Designing an antibody against the protein component of ribonuclease P

The target is the protein component of ribonuclease P from Myxococcota, part of the enzyme that trims precursor tRNA. The site spans its C-terminal helix and tail and the neighbouring strands, where positive charges sit beside nonpolar side chains.

Target sequence: MRLRRRGEFLAVQGGGTKLHGRHILAIAQRQAEPGPRGRLGLTVTKKVGNAVVRNRIKRLLREWLRLHGWVPTGWDVVLVAKDSAARQLHPDDFATDLTRILRQLT

Starting antibody Fv: VH: EVQLVESGGGLVQPGGSLRLSCAASGFTSSNSISHWVRQAPGKGLEWVASINTFSGNTYYADSVKGRFTISADTSKNTAYLQMNSLRAEDTAVYYCAREPNFQAPGPYDYIAYWGQGTLVTVSS VL: DIQMTQSPSSLSASVGDRVTITCRASQSIGYFLAWYQQKPGKAPKLLIYSATTLQSGVPSRFSGSRSGTDFTLTISSLQPEDFATYYCQQIGYLGQPPTFGQGTKVEIK

The prefixes H: and L: mark the antibody's heavy and light chains, each numbered sequentially, and unprefixed numbered residues belong to the target. Every structure and outcome here is computed, and none is measured. Each step is made on the working design, the best so far, and compared with it.

Q: What happens to the starting design with H:Phe54 to Gly, H:Tyr108 to Glu and L:Gly95 to Met?

A: The result is expected to be a much weaker binder and is set aside. In CDR-H2, H:Phe54 lies against the target's Thr17, Leu19, Ala28, Trp75 and Leu105, a largely nonpolar patch that glycine leaves bare. H:Glu108 only grazes Arg100, where tyrosine packed. L:Met95 settles against Thr106, but this probably cannot repay the missing rings.

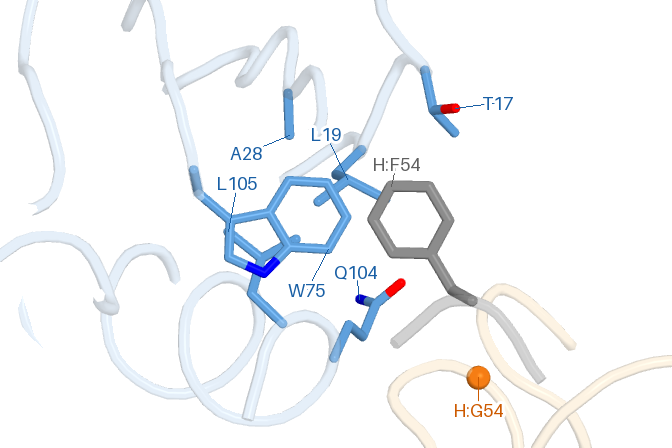
H:Phe54 to Gly near Leu19, Trp75 and Leu105, with the old side chain gray, the new one orange and target residues blue. Only one of the repeated predictions is pictured each time, with dashes for its possible hydrogen bonds; the text counts only contacts that most of the models share.

Q: What follows from H:Ser55 to Thr, H:Tyr108 to Pro and L:Phe32 to Leu?

A: Predicted binding is about the same, so the starting design stays. H:Thr55 keeps serine's backbone hydrogen bond to Arg30 and adds contact with Leu105. H:Pro108 trades packing on Arg100 for Gln104 and a backbone hydrogen bond to Arg103. L:Leu32 still covers Thr96 and Thr99 and reaches Arg100, while L:Leu94 leaves Thr99. Gains and losses may cancel.

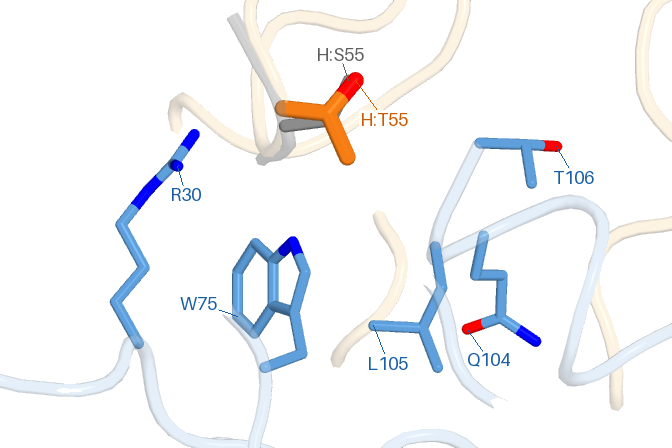
H:Ser55 to Thr beside Arg30, Leu105 and Thr106.

Q: How does the design fare with H:Ser55 to Arg and H:Tyr108 to Phe?

A: This step is predicted to weaken binding greatly and is dropped. No reliable bound arrangement emerges, so the new contacts are unknown. H:Ser55 sits next to Arg30, where a long, positive side chain could plausibly cause crowding and repulsion.

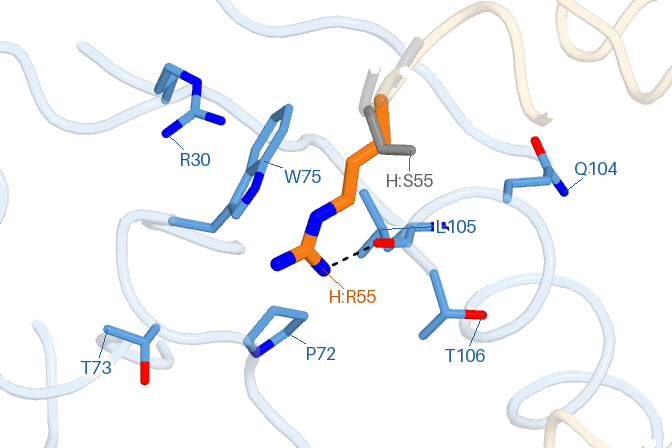
H:Ser55 to Arg with Arg30, Trp75 and Thr106.

Q: What is the effect of H:Tyr108 to His, H:Asp109 to Asn and L:Ile91 to Leu?

A: These changes are expected to reduce affinity and are not kept. In CDR-H3, H:Asp109 forms salt bridges with Arg100 and Arg103 on the helix, which neutral asparagine cannot replace. H:His108 only brushes Arg100, and L:Leu91 rests against Arg103 without isoleucine's backbone hydrogen bond. The missing negative charge is a likely cause.

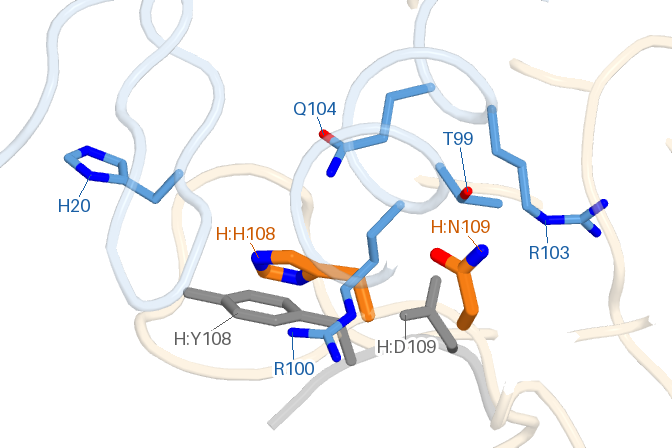
H:Asp109 to Asn and H:Tyr108 to His near Arg100 and Arg103.

Q: What comes of H:Ile33 to Thr and L:Gly92 to Asn?

A: A weaker binder is expected, and the starting design stands. H:Ile33 in CDR-H1 leans on Arg103, but the smaller threonine makes no lasting contact. In CDR-L3, L:Asn92 loses glycine's backbone hydrogen bond to the same arginine. H:Tyr108 gains such a bond, apparently too little to compensate.

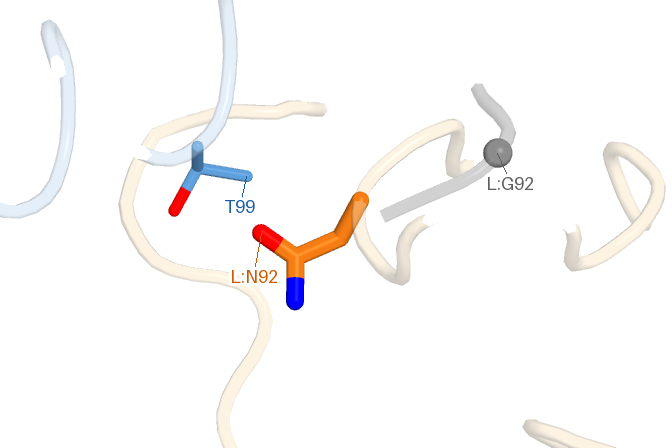
L:Gly92 to Asn near Thr99, with the old binder overlaid on the new pose.

Q: What happens with H:Phe54 to Tyr and L:Phe32 to Met?

A: The pair is predicted to weaken binding and is left behind. H:Tyr54 gains a hydrogen bond to Thr17 but no longer packs against Leu19 or Ala28. L:Met32 keeps Thr99 and gives up Thr96. The new polar bond seems not to make up for the thinner packing.

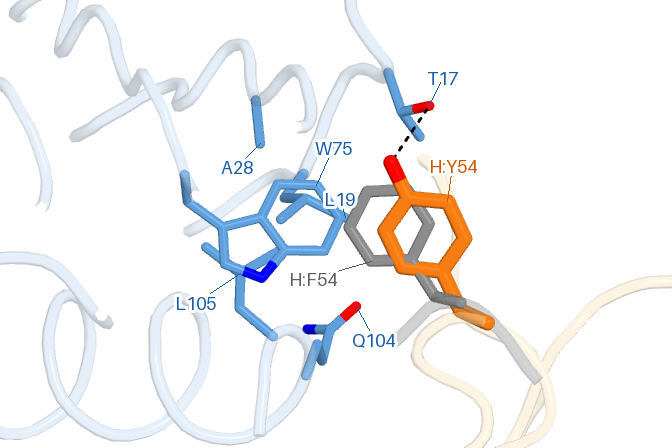
H:Phe54 to Tyr among Thr17, Leu19, Ala28 and Trp75.

Q: What follows from H:Ile33 to Tyr and H:Tyr108 to Arg?

A: This step is expected to enhance affinity, and both changes enter the working design. H:Tyr33 packs on Arg103 as isoleucine did and adds a hydrogen bond to its backbone. H:Arg108 gives up tyrosine's packing on Arg100 and hydrogen-bonds to the backbone of His20. Reaching the target's main chain may be the advantage, though the credit cannot be divided.

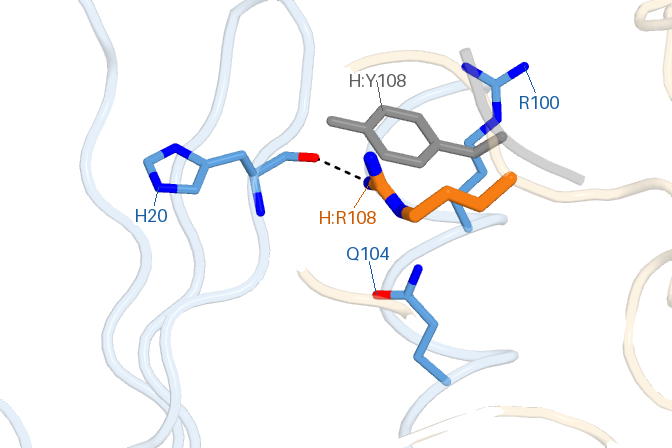
H:Tyr108 to Arg with His20, Arg100 and Gln104.

Q: How does the design fare with H:Ala104 to Thr and L:Tyr93 to Phe?

A: It is expected to be a weaker binder, so neither change is kept. H:104 has no stable target contact either way, and either ring at L:93 rests on Thr99. Elsewhere H:Gln103 leaves Thr17, while H:Tyr33 gains a hydrogen bond to the Thr106 backbone. The contacts give no clear explanation.

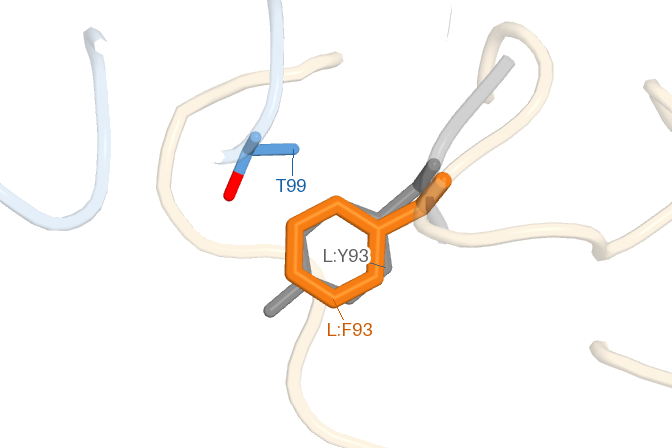
L:Tyr93 to Phe beside Thr99.

Q: What is the effect of H:Tyr33 to Trp, H:Phe102 to Val and H:Pro107 to Arg?

A: Together they are predicted to weaken binding, and the working design stays. H:Trp33 covers Arg103 and Thr106 but lacks tyrosine's hydrogen bond. H:Val102 keeps Gln104 and adds Leu19. H:Arg107 brings a positive charge against Arg100, which proline only skimmed. Repulsion and the lost bond may outweigh the extra packing.

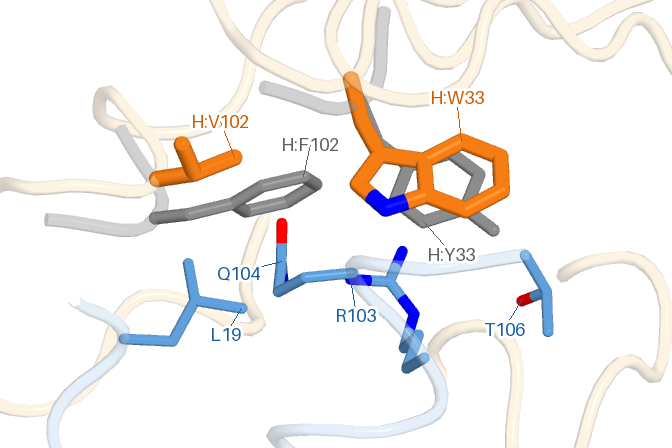
H:Tyr33 to Trp and H:Phe102 to Val near Leu19, Arg103, Gln104 and Thr106.

Q: What comes of H:Tyr33 to Val and H:Asp109 to Asn?

A: They are expected to reduce affinity sharply and are discarded. H:Val33 hardly reaches Arg103, and H:Asn109 again forfeits the salt bridges. The antibody shifts on the target, taking H:Phe54 off Trp75 and H:Arg108 off His20. This suggests that the grip on the helix arginines helps position the whole interface.

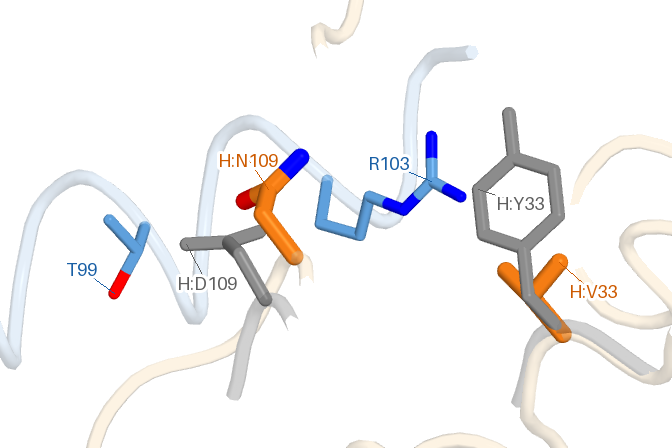
H:Asp109 to Asn and H:Tyr33 to Val near Thr99 and Arg103, with the old binder overlaid on the new pose.

Q: What happens with H:Tyr33 to Gln and H:Phe54 to His?

A: A far weaker binder is expected, and the step is dropped. The complex is too uncertain for new contacts to be read. More polar side chains replace the rings on Arg103 and on the patch around Trp75, perhaps loosening both holds at once.

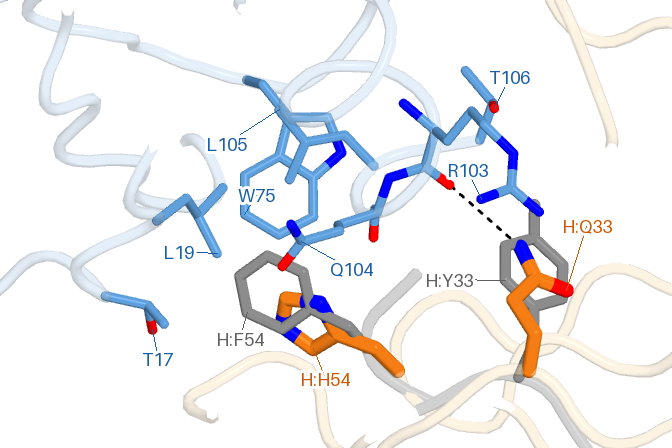
H:Phe54 to His and H:Tyr33 to Gln with Leu19, Trp75, Arg103 and Leu105.

Q: What follows from H:Asn31 to Lys, H:Thr58 to Ile and L:Ile91 to Val?

A: Affinity is expected to stay about level, and the working design is unchanged. H:Lys31 rests on Thr17, which asparagine only brushed, and H:58 still makes no steady contact. L:Val91 forms a backbone hydrogen bond to Arg103, which isoleucine scarcely meets in the working design. Added contacts evidently need not bring a predicted gain.

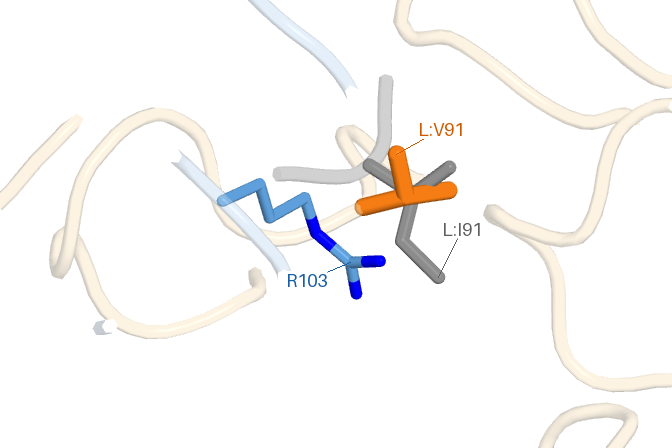
L:Ile91 to Val beside Arg103.

Q: How does the design fare with H:Phe102 to Thr, H:Gln103 to Trp and L:Ile91 to Gln?

A: Binding is predicted to weaken greatly, so none is kept. H:Thr102 still meets Gln104, with a much smaller side chain. H:Trp103 lies on Leu19 in place of glutamine's contact with Thr17, and L:Gln91 remains marginal at Arg103. CDR-H3 may fit less well, but the contacts hardly explain so large a loss.

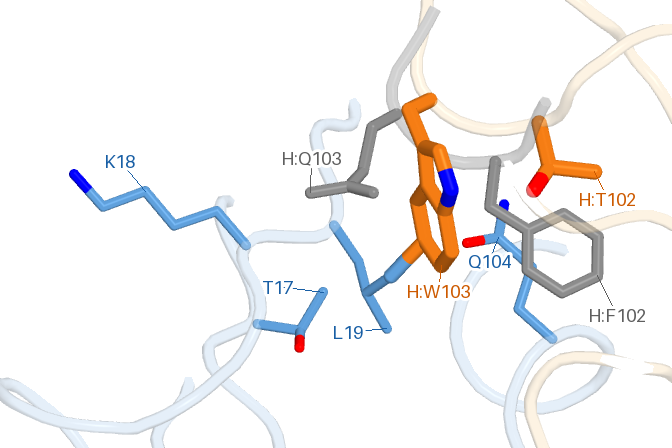
H:Gln103 to Trp and H:Phe102 to Thr near Thr17, Leu19 and Gln104.

Q: What is the effect of H:Ser55 to Trp, H:Gln103 to His and H:Arg108 to Asn?

A: The step is expected to reduce affinity severely and is set aside. H:Trp55 moves from serine's contact with Thr106 onto Trp75 and Leu105, while H:Phe54 loses these and Thr17, suggesting that the bulky ring displaces its neighbour. H:His103 also leaves Thr17, and the shorter H:Asn108 loses the bond to His20.

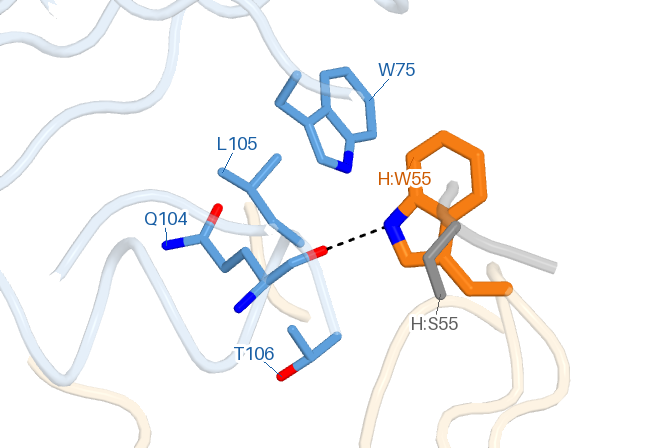
H:Ser55 to Trp with Trp75, Gln104, Leu105 and Thr106.

Q: What comes of H:Gly56 to Asp, H:Tyr110 to Val and L:Tyr93 to Phe?

A: The result is expected to be a stronger binder and becomes the working design. H:Asp56 forms a salt bridge with Arg30 where glycine had no regular contact, and the H:Phe54 backbone now bonds to that arginine too. H:110 has no steady contact before or after, and L:Phe93 keeps Thr99. The new charge pair is the likeliest reason, though it is not tested alone.

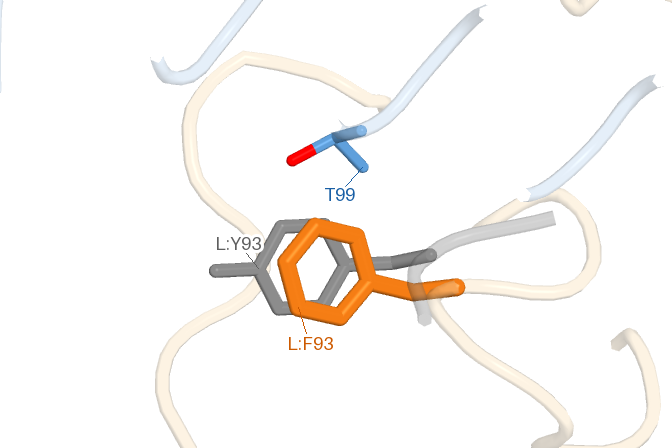
L:Tyr93 to Phe next to Thr99.

Q: What happens with L:Ser50 to Thr and L:Ile91 to Gly?

A: These changes are predicted to weaken binding and are not carried forward. L:Thr50 loses serine's faint touch on Arg100. L:Gly91 keeps the backbone hydrogen bond to Arg103 that isoleucine makes in this working design. The contacts explain little, though glycine may leave the loop more flexible.

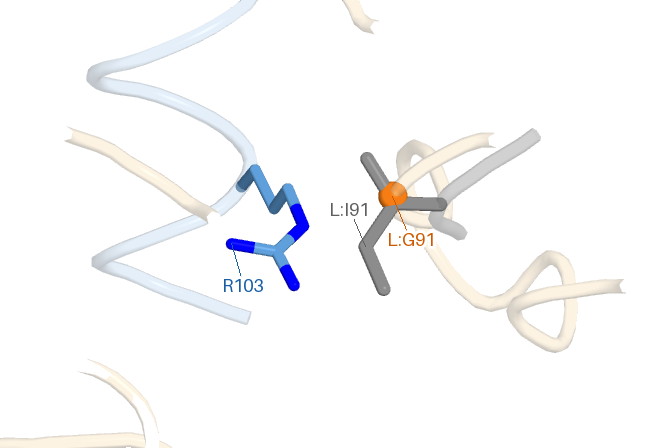
L:Ile91 to Gly beside Arg103.

Q: What follows from H:Phe102 to Leu, L:Thr52 to Ser and L:Gly92 to Pro?

A: A much weaker binder is expected, so the working design stands. H:Leu102 moves from Gln104 to Leu19, Arg100 and Ile101 and pairs backbones with His20, while L:52 still has no steady contact. L:Pro92 gains packing and a backbone bond at Arg103, but that arginine loses its salt bridge to H:Asp109 and its bond to L:Ile91. The new contacts probably displace more valuable ones.

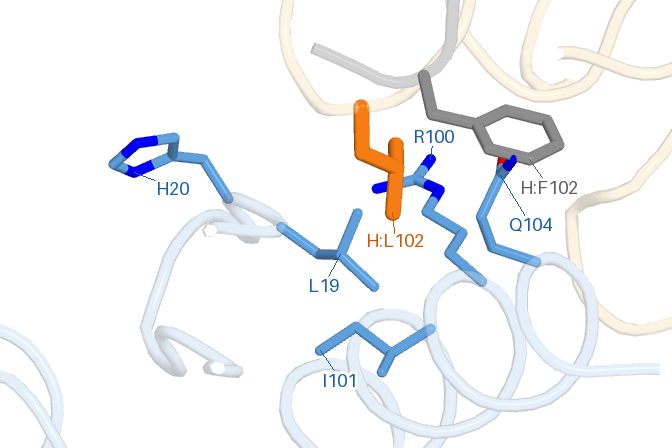
H:Phe102 to Leu among Leu19, His20, Arg100, Ile101 and Gln104.

The best design overall carries H:Ile33 to Tyr, H:Gly56 to Asp, H:Tyr108 to Arg, H:Tyr110 to Val and L:Tyr93 to Phe. It is expected to be a much stronger binder than the start, and its interface is modelled with confidence.

Final sequence: VH: EVQLVESGGGLVQPGGSLRLSCAASGFTSSNSYSHWVRQAPGKGLEWVASINTFSDNTYYADSVKGRFTISADTSKNTAYLQMNSLRAEDTAVYYCAREPNFQAPGPRDVIAYWGQGTLVTVSS VL: DIQMTQSPSSLSASVGDRVTITCRASQSIGYFLAWYQQKPGKAPKLLIYSATTLQSGVPSRFSGSRSGTDFTLTISSLQPEDFATYYCQQIGFLGQPPTFGQGTKVEIK

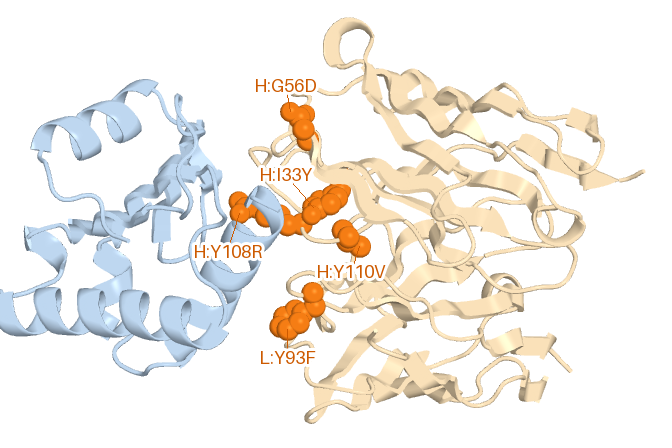
The final complex, with the target pale blue, the binder pale orange and side chains that differ from the start as orange spheres.

Because changes come in groups, the preferences at single positions are inferences. The predictions favor acidic partners for the target's arginines: H:Asp109 for Arg100 and Arg103, H:Glu99 for Arg103, and H:Asp56 for Arg30. They also favor tyrosine at H:33, packing and hydrogen-bonding at Arg103, and phenylalanine at H:54 on the patch around Trp75 and Leu105, with a small serine or threonine at H:55. H:Arg108 can reach the His20 backbone despite lying near Arg100. H:Asn52, H:Asn57 and H:Tyr59 hydrogen-bond to the backbone of the target's tail, while nonpolar L:Phe32, L:Phe93 and L:Leu94 cover the helix around Thr99.

The predictions argue against neutralizing H:Asp109, crowding H:55, giving up the rings at H:Tyr33, H:Phe54 or H:Phe102, or replacing H:Gln103 or L:Gly92 with something bulkier. They favor additions that leave the hold on Arg103 and the nonpolar patch intact.